# Shaping a minibinder against a Vibrio chemotaxis protein

The target is a chemotaxis protein from Vibrio: MKIEGLILDKSDITAEVKKRFVTEQMFMVGKVNLITTNPTQTITFHVSEELWSDGRGAESLLSLVGQRTTFDLEFKQFNYCDKEGHHLEITGFHLFKLPSVSPMKS

The starting minibinder is: SNNYLSPEIIEAIRFILRFMRNNGGDEKDIEEVERLIEQRADADYVVRVLGEAMDEFAMEQGGGSFDEIDKYLEDLYEDLKELVRRQQQ

Structure prediction before any mutation:
């Protein structure tokens, strides 16, 4: 889905280091706070390791700070049962692809 | 030897594969594990291949945004490894 919004500040783009549970290799993902339009609200979307790309995805997102941009987001939902039998549901937004802005290829 | 795919181990693997398939898992990874089950591959090897697919799934679908799903997958994988260990004793 396409959501129009604004990244207010560079501090709204953060990295998180995760560990693979089989290979134990560390990898890096991203998290972005976005102020949307129509309605106006704050949402968080997540950036996969592939799109974060060792910080190159962060650079693309940083270039958008202060610019109202349309983001391609995917809404994800998981349902599972915990060991006590409680049915749980988790939802969140994930970046589908990095946005295109002005030509900026080097 | 004690490294065969028992029906209990196969059921546990297929449960994880079903969860991954239902939640956007890569069909190539899932099909490879299913092929190994059909070939009666070594249980430790199949579990390792599945674990690597689960790592990729967690990174793409749950990693960084769904800590609860990452923990759920880790618990399923640890339970599976325990089934294999108990068979080898």

All structures and binding outcomes here are computed predictions; none has been measured.

## Binder helices 3 and 4

Step 1. Binder Y77, in helix 4, rests against the target's F21 and V22. What does the swap Y77P do?

Result: Predicted binding is much weaker, and the variant cannot be placed on the target with confidence. Proline removes the aromatic ring and cannot donate a backbone hydrogen bond, so it probably disrupts the helix too. The starting design remains the reference, the best design so far, on which each step builds.

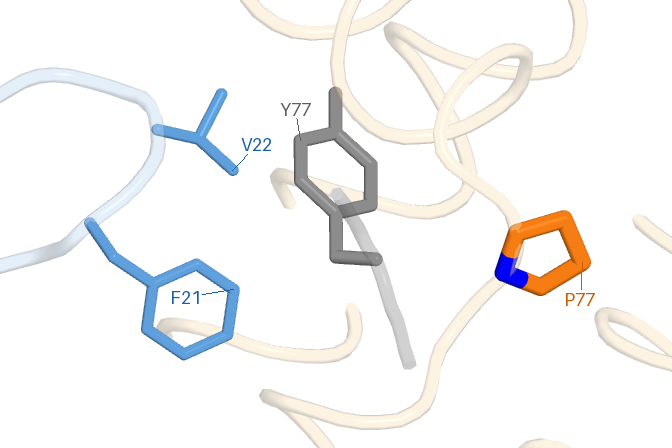
Y77P laid onto the earlier pose, with the old side chain gray, the new one orange, and target F21 and V22 blue. Here and below, any dashes link polar atoms that lie close in one sampled model; some don't hold up in repeat predictions, and the text doesn't count them.

Step 2. Binder E56 forms a salt bridge with target R20, while the binder's loop residue G64 grazes target K18 and V29. How do E56R and G64S fare together?

Result: The pair is predicted to be neutral and is not kept. R56 finds no steady partner, S64 meets target F27, and neighboring binder contacts with target V22 and K76 drop away. Gains and losses may cancel, or neither swap may matter much.

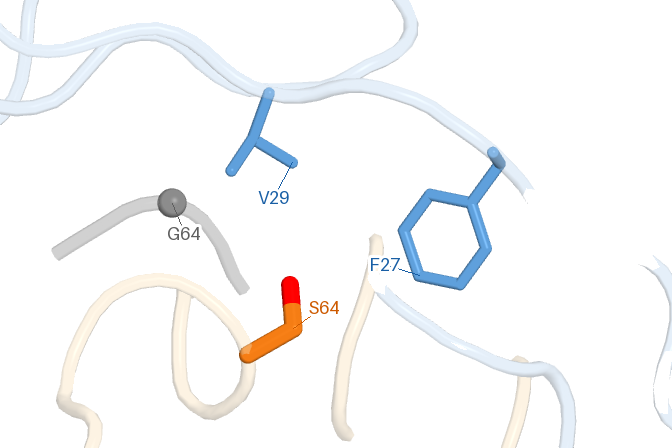
G64S beside target F27 and V29, with the old binder laid onto the new pose.

Step 3. Binder F57, in helix 3, lies against target F78. What happens when F57Y adds a hydroxyl to its ring?

Result: Predicted binding is stronger, and Y57 enters the reference. The ring still meets F78. Nearby, binder S65 gains a hydrogen bond to target H46, while binder F66 loses contact with target T91 and H94. The loop may settle differently, but the contacts do not clearly explain the gain.

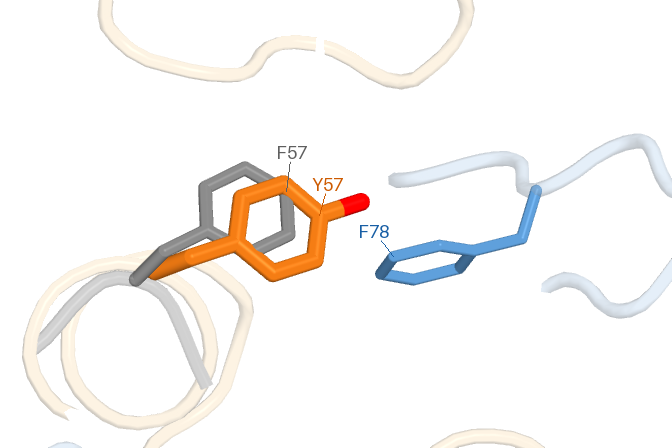
F57Y next to target F78.

## The binder loop near target H94

Step 4. Binder G62, in the loop between helices 3 and 4, only brushes target H94. What is the effect of G62H?

Result: Predicted binding is about the same, so G62 stays. The histidine lies against target F78 and H94, and binder G63 gains a backbone hydrogen bond with target E49, but binder S65 lets go of target H46. The loop seems to trade one set of contacts for another.

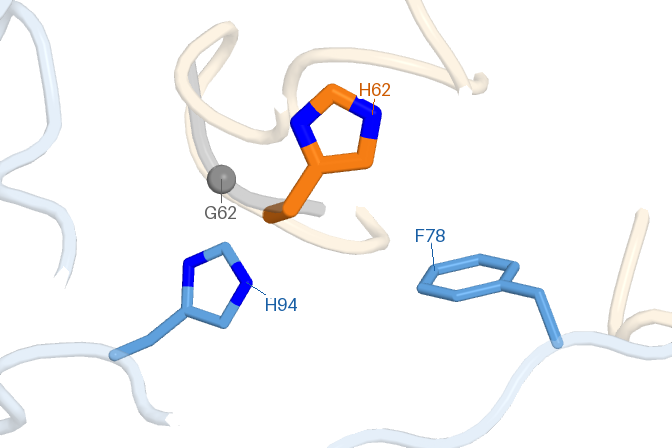
G62H with target F78 and H94.

Step 5. How does G62S, which puts a small polar side chain at the same spot near target H94, compare with the reference?

Result: This swap is also predicted to be neutral and is set aside. Serine hardly reaches target F78 and H94, and binder S65 again loses its hydrogen bond to target H46. With glycine, serine and histidine performing alike, position 62 appears to contribute little.

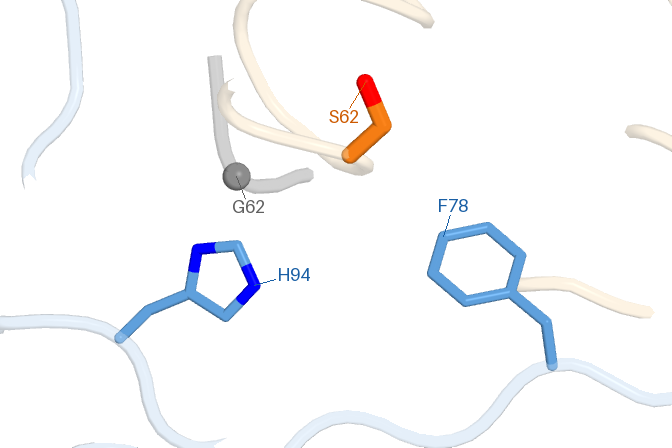
G62S with target F78 and H94.

## Around target K18, F21 and F78

Step 6. Binder M54, in helix 3, sits against the ring of target F21. What follows from M54R?

Result: The predicted effect is negative, and the reference keeps M54. Arginine still touches F21 and adds a hydrogen bond to the backbone of target K19, while several loop contacts rearrange. A likely cost is partly burying a charge where methionine offers a nonpolar surface.

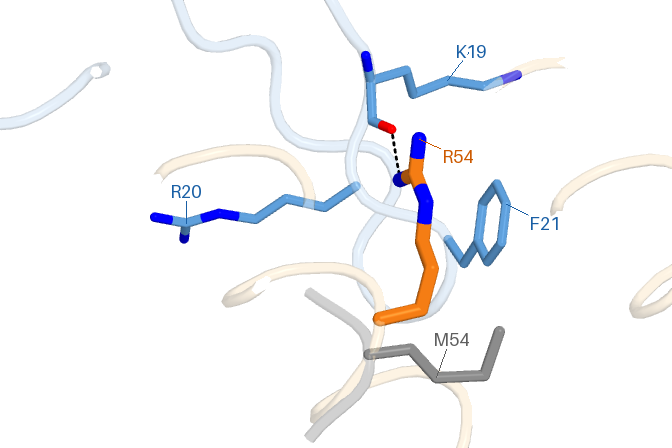
M54R near target K19, R20 and F21.

Step 7. Binder D70, in helix 4, makes a salt bridge with target K18. What happens with D70Y?

Result: Predicted binding is much stronger, and Y70 is carried forward. The tyrosine lies against target K18 and F21 and hydrogen bonds to the backbone of target K19. Elsewhere, binder Y72 reaches target C81. Covering nonpolar surface while anchoring the hydroxyl is probably worth more than a salt bridge that must compete with water.

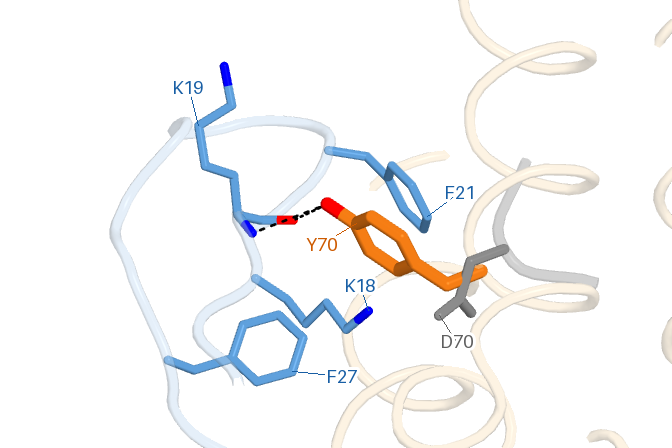
D70Y among target K18, K19, F21 and F27.

Step 8. Binder L73, a helical turn further on, also touches target F21. What does L73F do?

Result: The swap is predicted to be deleterious, so L73 remains. Phenylalanine still meets F21, and binder E52 now touches target V22, but binder Y72 loses target C81. The larger, stiffer side chain may nudge helix 4 out of a position that leucine allows.

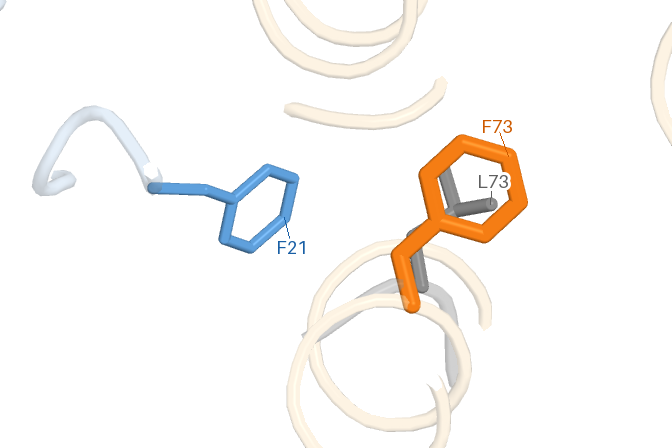
L73F beside target F21.

Step 9. Binder G63 skims target F78. Binder D67 forms a salt bridge with target K18 but lies near target E16, another negative charge. What comes of combining G63A and D67S?

Result: The predicted effect is positive, and both swaps join the reference. A63 rests on F78, and S67 hydrogen bonds to both E16 and K18. Binder Y70 also reaches target F27, though binder M59 loses contacts. Relief of charge repulsion and the added methyl are both plausible causes, and this step cannot separate them.

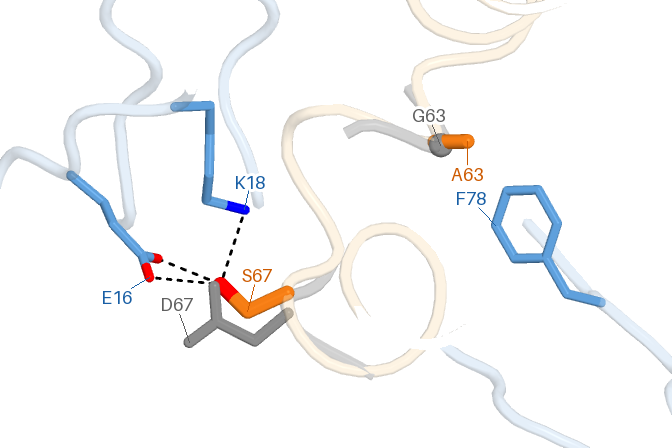
D67S and G63A with target E16, K18 and F78.

## Around target Y80 and K83

Step 10. Binder D79, in helix 4, forms a salt bridge with target K83. What does lengthening the side chain through D79E change?

Result: Predicted binding is essentially unchanged, and D79 is retained. Glutamate makes the same salt bridge, presumably because the flexible lysine can reach either acid.

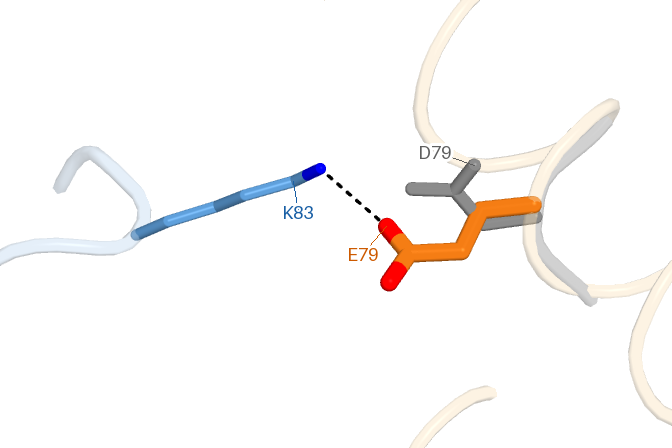
D79E next to target K83.

Step 11. Binder I69 nestles among target F78, Y80 and I90. How does I69V, one carbon smaller, fare?

Result: The predicted effect is neutral, and I69 stays. Valine holds on to F78 and I90 but no longer reaches Y80, which suggests that this particular contact is dispensable.

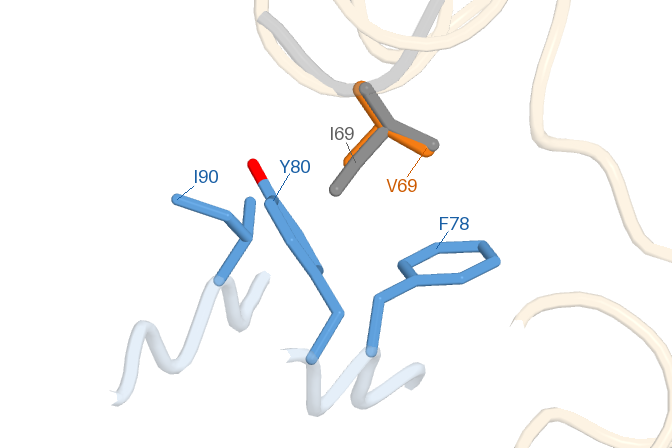
I69V with target F78, Y80 and I90.

## The binder loop and its flanking helices

Step 12. Binder A63 touches target F78, and binder S67 hydrogen bonds to target E16 and K18. What do A63G and S67A do together?

Result: The pair is predicted to be strongly deleterious and is dropped. G63 has no steady target contact, A67 only grazes E16 and K18, and binder F66 loses target K76. Position 67 is still uncharged, so avoiding repulsion seems insufficient. The serine's hydrogen bonds, the methyl at 63, or both probably matter.

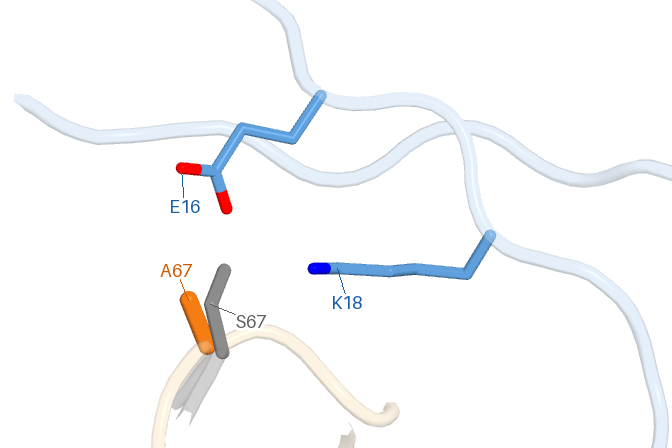
S67A near target E16 and K18.

Step 13. Binder M54 lies against target F21, and binder A63 against target F78. What is the outcome of M54R with A63I?

Result: Predicted binding is much weaker, and the reference stands. Both new side chains keep the same partners, so the contacts alone do not explain the drop. M54R by itself is unfavorable in step 6, on an earlier reference. The branched isoleucine may add crowding in the loop, but it is not tested alone.

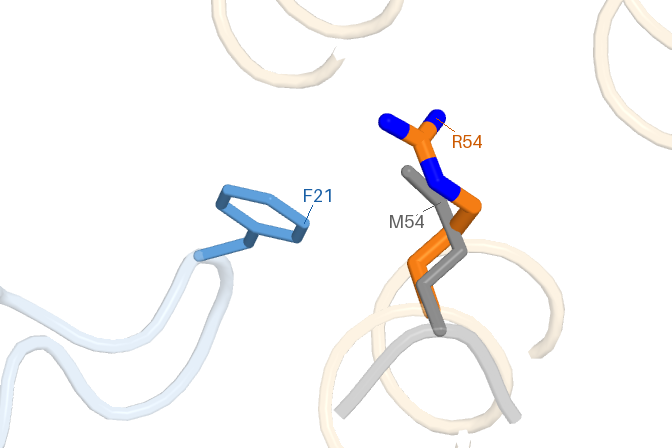
M54R beside target F21.

Step 14. Binder Y70 touches target K18, K19, F21 and F27 and hydrogen bonds to the K19 backbone. What does Y70D, a return to the starting residue, do in this setting?

Result: The predicted effect is negative, so Y70 is kept. Aspartate restores the salt bridge with K18 but gives up the ring's packing and the backbone hydrogen bond, and binder E74 loses F21. As in step 7, fit seems to count for more here than charge pairing.

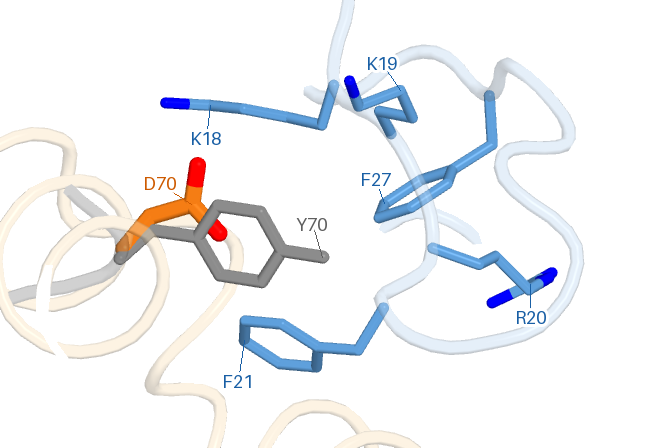
Y70D among target K18, K19, R20, F21 and F27.

Step 15. Binder G64 makes only glancing contact with target K18 and V29. What happens with G64Q?

Result: The swap is predicted to be beneficial, and Q64 becomes part of the reference. Glutamine lies on target F27 and hydrogen bonds to both the backbone and side chain of target E49. Binder S65 also settles against target H46. Serine at 64 reaches F27 too, in the neutral pair of step 2, so glutamine's longer reach to E49 may be the difference.

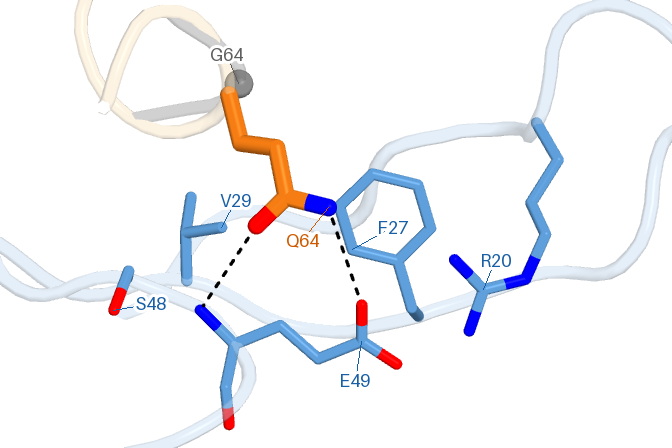
G64Q with target R20, F27, V29, S48 and E49.

Step 16. Binder Y70 sits against target K18, F21 and F27 and hydrogen bonds to the backbone of target K19. How does a different aromatic, Y70W, fare?

Result: The predicted effect is strongly negative, and tyrosine stays. No reliable bound arrangement emerges, so there are no new contacts to read. Tryptophan may be too broad for the site, and it lacks the hydroxyl that seems to anchor tyrosine.

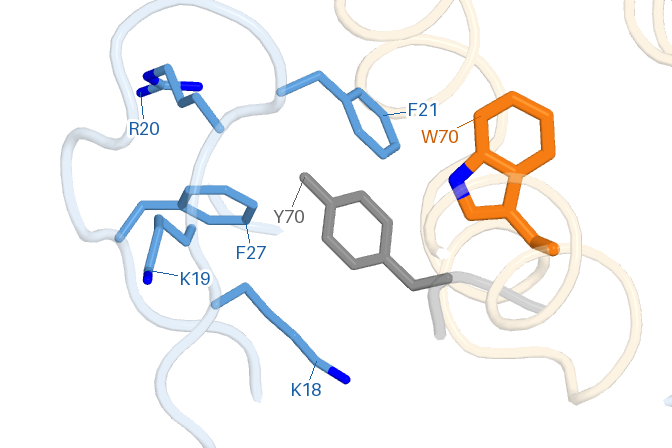
Y70W laid onto the earlier pose, with target K18, K19, R20, F21 and F27.

Step 17. Binder I69 still touches target F78, Y80 and I90. What does I69V do now that the binder carries Q64?

Result: Once more the swap is predicted to be neutral, and it is not adopted. Valine again loses only Y80, so the tolerance seen in step 11 appears to hold with either loop sequence.

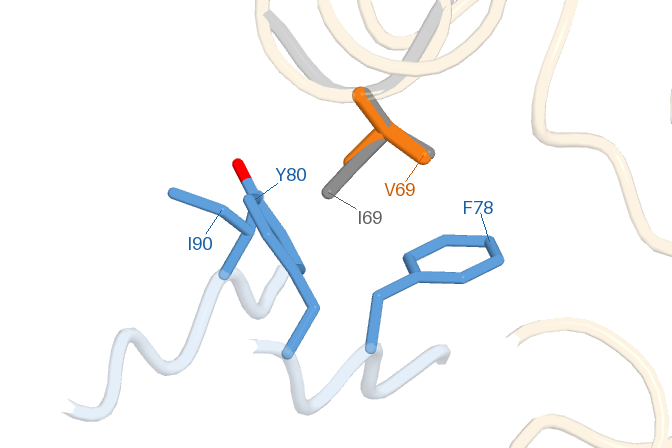
I69V beside target F78, Y80 and I90.

Step 18. Binder D55 touches target R20 and F21 and hydrogen bonds to the backbone of target F21 and V22. The backbone of binder Q61 hydrogen bonds to target K76. What do D55Y and Q61E do together?

Result: Predicted binding is weaker, and neither swap is kept. Y55 hydrogen bonds to target R20 and E49 and touches target R20, F21 and F27, while E61 keeps the backbone bond and adds a salt bridge to K76. These additions may not repay the loss of aspartate's grip on the target backbone, although neither swap is tested alone.

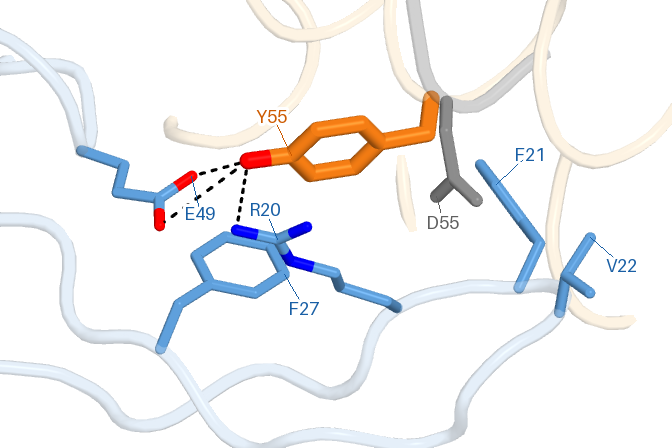
D55Y among target R20, F21, V22, F27 and E49.

## The whole interface

The best design is the reference from step 15, carrying F57Y, G63A, G64Q, D67S and D70Y. Its predicted binding is much stronger than that of the starting design, and its interface is modelled with confidence.

Its sequence is: SNNYLSPEIIEAIRFILRFMRNNGGDEKDIEEVERLIEQRADADYVVRVLGEAMDEYAMEQGAQSFSEIYKYLEDLYEDLKELVRRQQQ

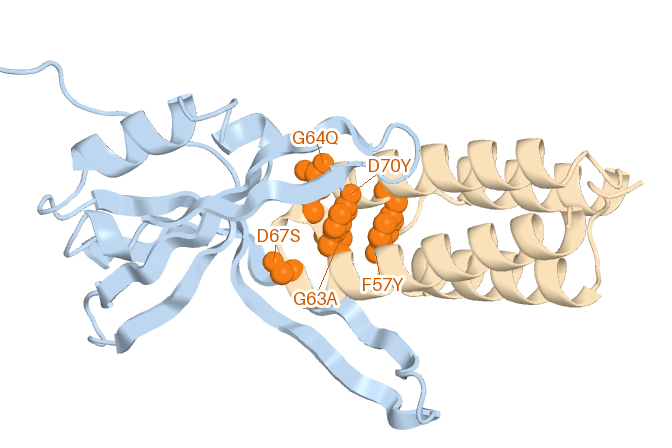
The final complex, with the target pale blue, the binder pale orange, and side chains that differ from the start as orange spheres.

What does this target want from a binder? The predictions favor covering two aromatic patches. Target F21 is surrounded by binder M54, D55, Y70, L73 and Y77, and target F78 by binder N23, A63, F66 and I69. The clearest preference is for tyrosine at binder position 70, where it combines packing with a hydrogen bond to the target backbone. Tyrosine is also favored over phenylalanine at 57, for unclear reasons.

Around these patches, the predictions favor well-placed hydrogen bonds: glutamine at 64 for target E49 and, on evidence from paired swaps only, serine at 67 for target E16 and K18 (with alanine at 63) and aspartate at 55 for the target backbone. Binder positions 62, 69 and 79 tolerate the alternatives tried.

The predictions argue against proline at 77, arginine at 54, phenylalanine at 73, and aspartate or tryptophan at 70. Around target F21, they favor an intact helix and side chains that fit the available space over added bulk or charge.